Student: The target is a UspA domain-containing protein from Exiguobacterium, and the binder is a nanobody.

Target sequence: MGKVFLAADGSAHSKRALEKAIQLAKASDASIDIVHVVSAKESKEAALNSTGKIDLETKRQQMLQPLFDQIVAAGLEYEYIELRGEPDIELVKYANHQPYEYVVVGSRGLNTFQEFVLGSVSHKLAKRALAPVIIVK

Starting nanobody: EVKLVESGGGLVQPGGSLRLSCAASGFIFSILRMGWYRQTPGKQRDLVADIRNNGIPNYGDSVKGRFTISRDNTKNTVYLQMNSLKPEDTAVYYCARGVIYSERTYPYWGQGTQVTVSS

Modelled complex:
Amino acid sequence: MGKVFLAADGSAHSKRALEKAIQLAKASDASIDIVHVVSAKESKEAALNSTGKIDLETKRQQMLQPLFDQIVAAGLEYEYIELRGEPDIELVKYANHQPYEYVVVGSRGLNTFQEFVLGSVSHKLAKRALAPVIIVK
Amino acid sequence: EVKLVESGGGLVQPGGSLRLSCAASGFIFSILRMGWYRQTPGKQRDLVADIRNNGIPNYGDSVKGRFTISRDNTKNTVYLQMNSLKPEDTAVYYCARGVIYSERTYPYWGQGTQVTVSS
Repeated sequence: MGKVFLAADGSAHSKRALEKAIQLAKASDASIDIVHVVSAKESKEAALNSTGKIDLETKRQQMLQPLFDQIVAAGLEYEYIELRGEPDIELVKYANHQPYEYVVVGSRGLNTFQEFVLGSVSHKLAKRALAPVIIVK
Repeated sequence: EVKLVESGGGLVQPGGSLRLSCAASGFIFSILRMGWYRQTPGKQRDLVADIRNNGIPNYGDSVKGRFTISRDNTKNTVYLQMNSLKPEDTAVYYCARGVIYSERTYPYWGQGTQVTVSS
């Protein structure tokens, strides 16, 4: 049973990327690893806010819940993986620590010339991930 | 706030049994891998067992066949049934949330519960 890697941040481009990840996972009889990186800054802010003012854990998970629901509705298995660090660094490390059938990531969108622009995550994954990288426009 | 509260530790004779429980709150329990780790003084925390969101378990080699991990997503609780306990199982047992792939994972730990196996 294979695995498809999906880089997730809850944005519109992550949601479009999920649709492709589902198609690939079905075609490959694979499960989906949904990988989210909590940045060092976000981790520091969460520690400071643990005094009860902001529930970042619940908000983060609610942000991603629609992705999980779509995977379940598609009849697929998933695992949610939370990493700490810089997204572009940690996503590459995790994508390369075990074999994946595909690494799926969204693009940033259009620039002023109506061209799709790679964000730092999609650029770094395209450059350094060992598995085939699918960038979803 | 994330809380993981372990219970069920204690003193037991070799060959005995204990059942550990970990009550979880402050996050959506059902989507995350949960696990038990143990630590003796001066050593790193070692995987005892973990269990995926879908209930599939994984065990460390030294506990296979003796320990059983389970979860109840309706009670937000993960359990460790420990049978045929040996003195080498003496350790502080920690409940953990999430995949522990490296120090860069986003783990949350409970305060731990002592298990002592003494002849």

Where do they meet?

Tutor: The site combines a glutamate-rich target strand, E77 to R84, with helical residues including E57, Q61, Y94 and H97. All three nanobody loops, CDR1 to CDR3, reach it. Numbering runs sequentially along each chain, without an antibody scheme. All structures and outcomes here are computed rather than measured. Each mutant is built on and compared with the template, the best design so far.

Student: What does N54K do in CDR2?

Tutor: It ranks far lower. N54 hydrogen-bonds to target E77, whereas the lysine mutant cannot be placed reliably on the target. Lysine might seem a natural partner for glutamate, but a nearby opposite charge does not guarantee a fit.

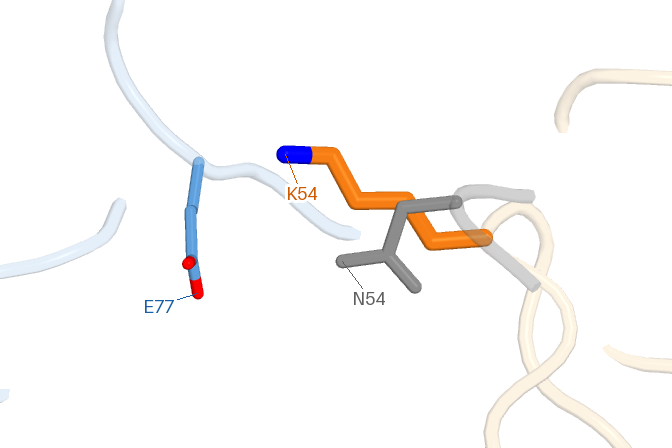
N54K is shown near target E77, with the old side chain gray, the new one orange and the target blue. Only one of the repeated predictions is pictured each time, with dashes for its possible hydrogen bonds; the text counts only contacts that most of the models share.

Student: And R97H, in CDR3?

Tutor: That scores below the template. R97 forms salt bridges with target E57 and E82, while histidine holds no lasting contact. The backbone hydrogen bond between binder R104 and target R84 also goes. Histidine is probably too short and too rarely charged for this acidic patch.

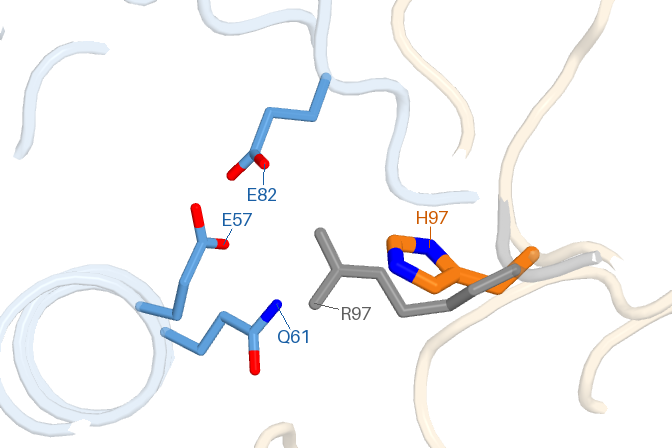
R97H is shown with target E57, Q61 and E82.

Student: How about L32Q/R33N in CDR1?

Tutor: The pair is computed to be strongly unfavorable. In the template, L32 rests against target Y80 and R33 pairs with target E79; the mutant has no dependable binding geometry. It gives up both a hydrophobic side chain and a positive charge, and either loss could matter.

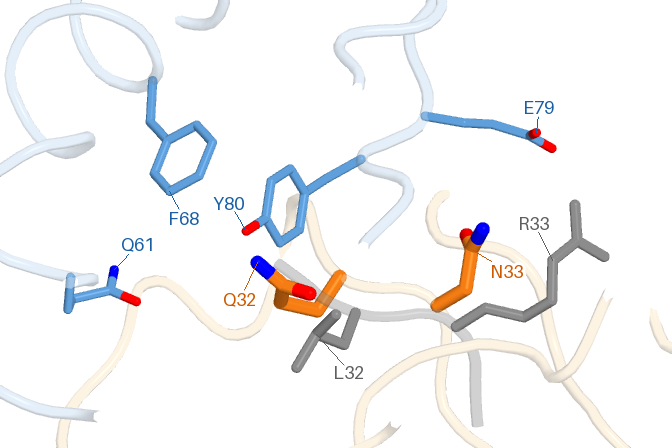
L32Q/R33N is shown with target Q61, F68, E79 and Y80.

Student: What happens with L32F?

Tutor: It ranks higher and becomes the template. Phenylalanine keeps leucine's contact with target Y80 and also reaches Q61. The broader ring plausibly covers this surface between strand and helix better, although binder R104 loses its backbone bond to target R84.

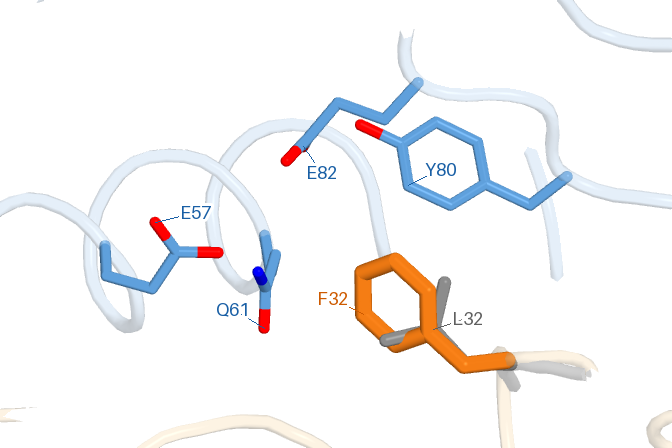
L32F is shown with target E57, Q61, Y80 and E82.

Student: What about P107D in CDR3?

Tutor: It scores far below the template. P107 has no persistent target contact, yet the mutant's placement becomes uncertain, so contacts do not explain the drop. Proline may shape the loop, or aspartate may be repelled by the acidic surface.

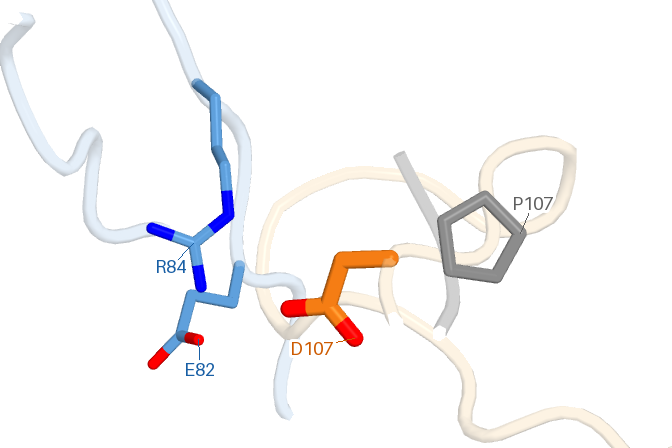
P107D is laid onto the earlier design's pose, beside target E82 and R84.

Student: How does N53F fare in CDR2?

Tutor: It ranks lower. N53 hydrogen-bonds to the backbone of target Y78. Phenylalanine instead lies against target V72 and Y78, and binder V2 loses touch with target E57. The added nonpolar contact apparently does not repay the lost hydrogen bond.

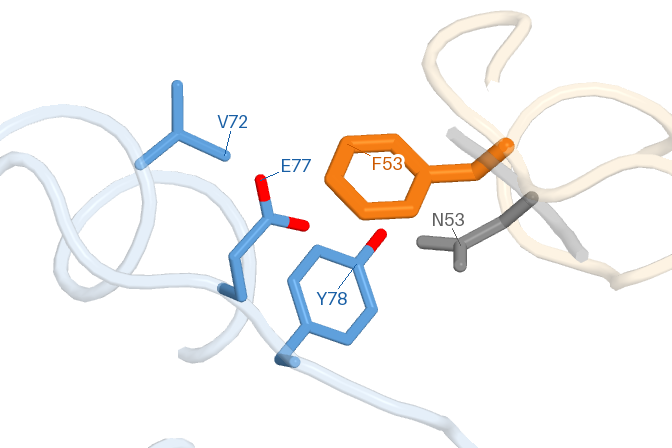
N53F is shown with target V72, E77 and Y78.

Student: And R104A/Y106E in CDR3?

Tutor: This is computed to be favorable, and both swaps join the template. R104 has a salt bridge to target E90 but sits near the positive K93. Alanine drops both, touches target L83 and restores the backbone bond to R84. E106 keeps tyrosine's contact with target R84 and adds a salt bridge. Elsewhere, binder N53 gains packing and a hydrogen bond with target Y78, while binder R52 loses its bridge to target E79. Better charge matching is a plausible reason, but neither swap can be credited separately.

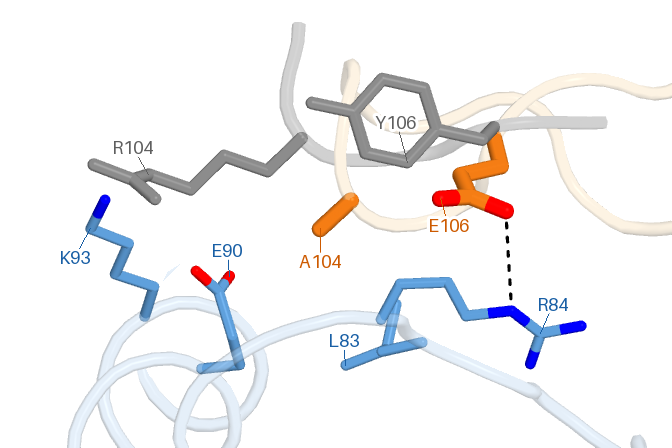
R104A/Y106E is shown with target L83, R84, E90 and K93.

Student: What does V99I/Y101R do in the same loop?

Tutor: It scores below the template. Either residue at binder position 99 touches target E79. Y101 lies against target Y94 and H97 and hydrogen-bonds to the K93 backbone, while arginine keeps only H97. Losing the ring may be the cost, though the swaps come together.

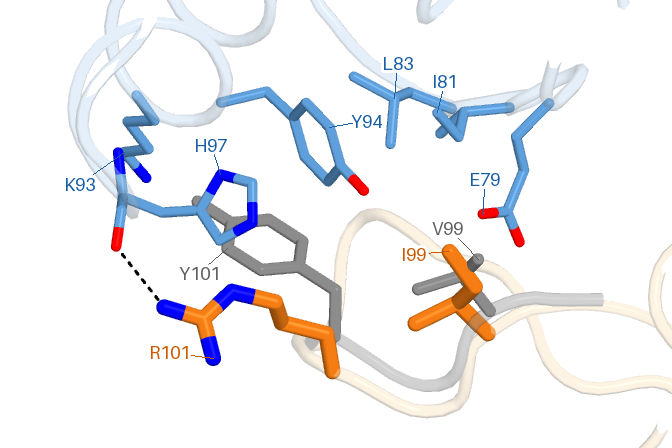
V99I/Y101R is shown with target E79, K93, Y94 and H97.

Student: What about R52K in CDR2?

Tutor: It ranks higher and is carried forward. R52 at this stage bridges to target E77. Lysine lies along E77, hydrogen-bonds to the Y78 backbone and recovers the salt bridge to E79. The charge is unchanged, so its compact tip presumably suits this stretch of strand better.

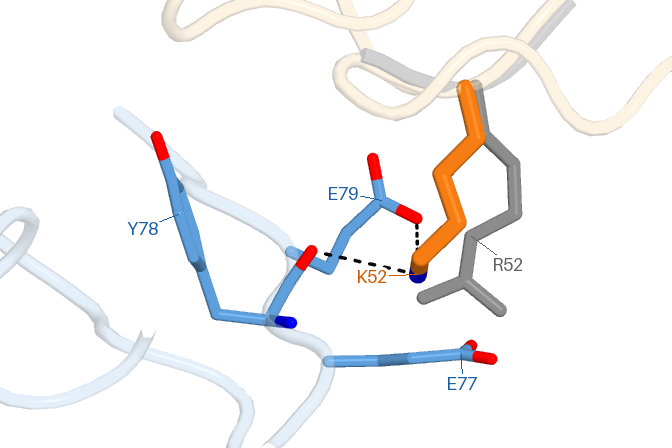
R52K is shown with target E77, Y78 and E79.

Student: How does V99I/Y101I compare?

Tutor: It is computed to be unfavorable. I99 still touches target E79. In this template Y101 spans target L83, Y94 and H97, but isoleucine misses L83, as binder A104 now does too. Binder K52 gains a salt bridge to target E77, apparently without making up for the thinner packing.

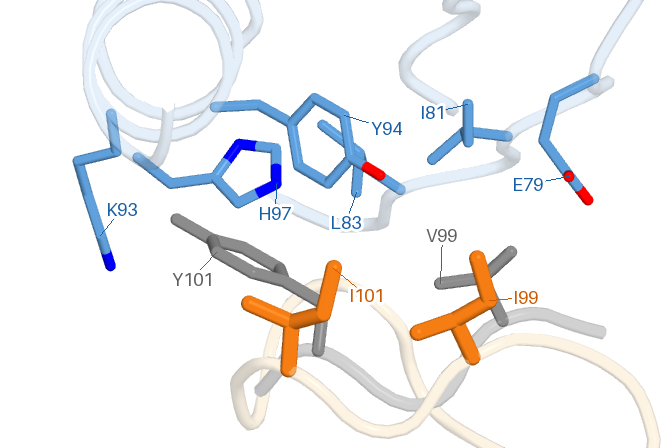
V99I/Y101I is shown with target E79, L83, Y94 and H97.

Student: And I56L/R97Q, across CDR2 and CDR3?

Tutor: That mutant ranks far lower. I56 only grazes target E77, and leucine makes no lasting contact. Glutamine loses the bridges from R97 to target E57 and E82, though it also removes a positive charge near R84. Binder R33 loses packing against target E79 and binder N53 loses its Y78 contacts, while binder F32 and E106 gain contacts. The missing salt bridges are the likeliest cause, but this pair alone cannot establish that.

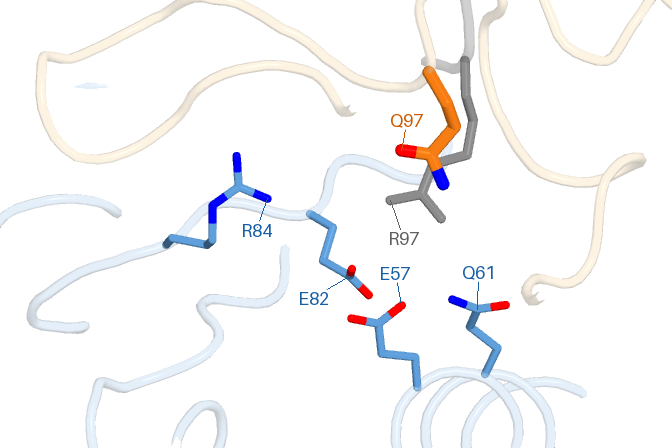
R97Q is shown with target E57, Q61, E82 and R84.

Student: What happens with I28Y in CDR1?

Tutor: It scores below the template. I28 nestles against target T58, Q61 and Q62. Tyrosine keeps the backbone bond to Q61 and adds a hydrogen bond to Q65, but leaves T58. Binder F27 and F32 gain contacts, yet binder V2 loses target E57, and target E79 loses its K52 salt bridge and V99 packing. The bulky ring may shift the whole nanobody.

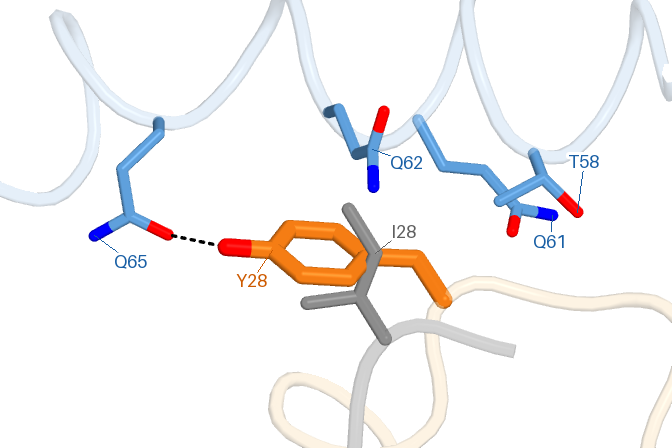
I28Y is shown with target T58, Q61, Q62 and Q65.

Student: How about Y101L?

Tutor: It ranks lower. Leucine still meets target Y94 and H97, but neither it nor binder A104 touches target L83. Hydrophobicity seems insufficient without tyrosine's reach.

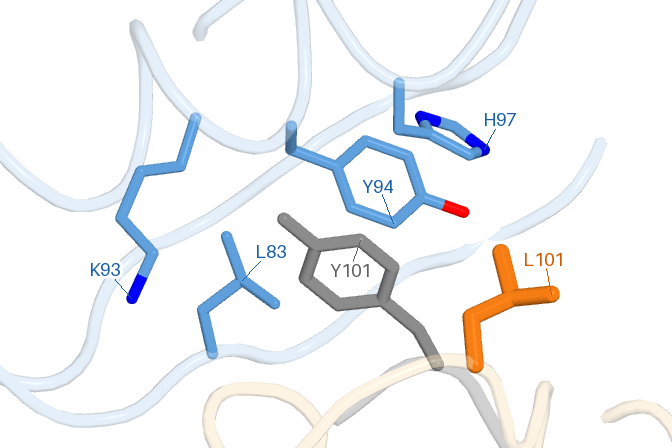
Y101L is shown with target L83, K93, Y94 and H97.

Student: And Y101I by itself?

Tutor: This too is computed to be unfavorable. Isoleucine keeps target Y94 and H97 and loses L83, so V99I is not needed to explain the V99I/Y101I result. The arginine, leucine and isoleucine mutants all fit a preference for a broad aromatic ring here.

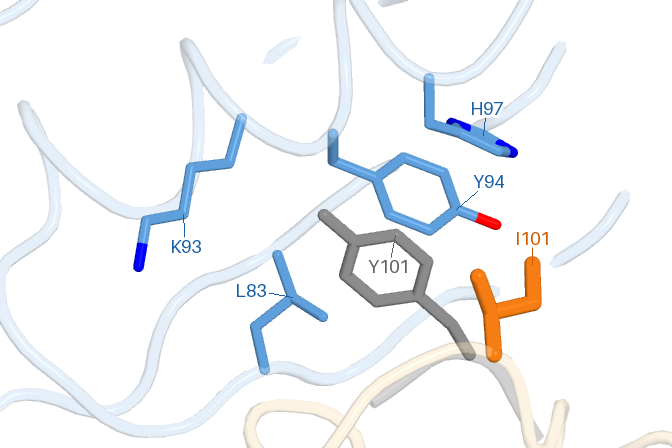
Y101I is shown with target L83, K93, Y94 and H97.

Student: What does I56L do alone?

Tutor: It ranks about level, and the template stays. Both side chains merely brush target E77. This points to R97Q as the main source of the large drop in I56L/R97Q, in keeping with R97H.

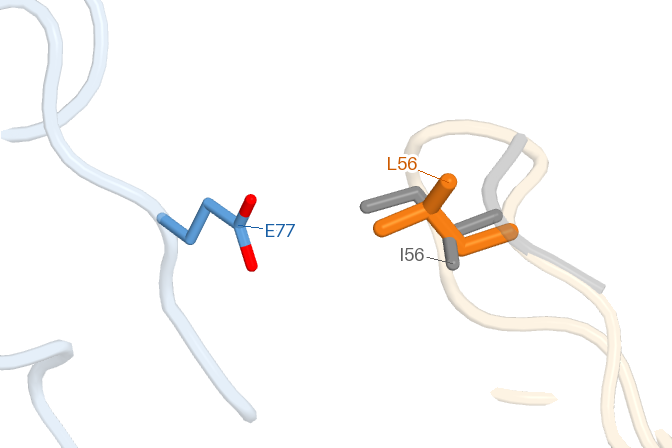
I56L is shown with target E77.

Student: What about N54Y/Y101L?

Tutor: It scores far below the template. N54 now only skims target E77, while tyrosine presses against E77 and Y78. Of its former target partners, position 101 keeps only Y94. Binder N53 trades its Y78 contacts for a bond to that residue's backbone, binder R33 loses packing against target E79, and binder K52 comes near the like-charged target K3. Since Y101L alone costs less, N54Y probably adds harm by crowding CDR2.

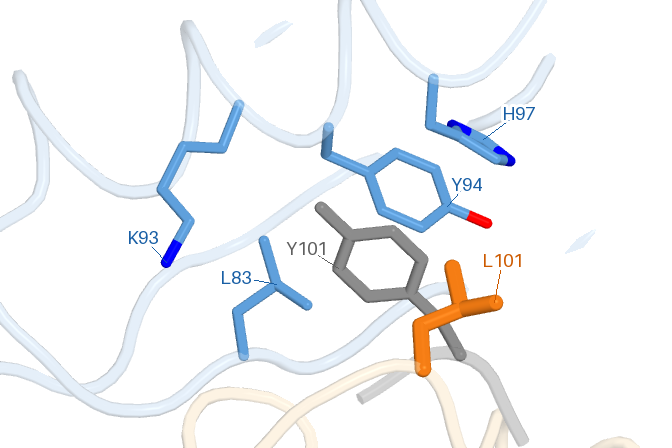
Y101L is shown with target L83, K93, Y94 and H97.

Student: Which design comes out best overall?

Tutor: The one carrying L32F/R52K/R104A/Y106E. It ranks far higher than the start, and its interface is predicted with confidence.

Final sequence: EVKLVESGGGLVQPGGSLRLSCAASGFIFSIFRMGWYRQTPGKQRDLVADIKNNGIPNYGDSVKGRFTISRDNTKNTVYLQMNSLKPEDTAVYYCARGVIYSEATEPYWGQGTQVTVSS

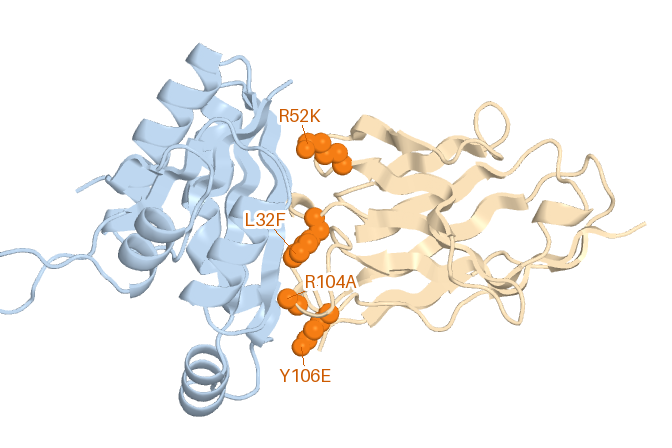
The final complex has the target in pale blue and the binder in pale orange, with side chains changed from the start as orange spheres.

Student: So what does this target want from a binder?

Tutor: The predictions favor positive side chains placed precisely against its glutamates: R97 for target E57 and E82, and R33 and K52 for target E79. Near target L83 and R84, they favor small A104 together with acidic E106.

They also favor aromatic rings at binder position 32, against target Q61 and Y80, and at 101, where tyrosine spans target L83, Y94 and H97. Binder I28 and I31 supply aliphatic packing around target Q61, although I31 is never varied. Small, polar asparagines suit binder positions 53 and 54.

The predictions argue against bulky replacements at 28, 53 and 54, removing the charge at 97 or the ring at 101, making 32 and 33 both neutral and polar, and putting aspartate in place of P107.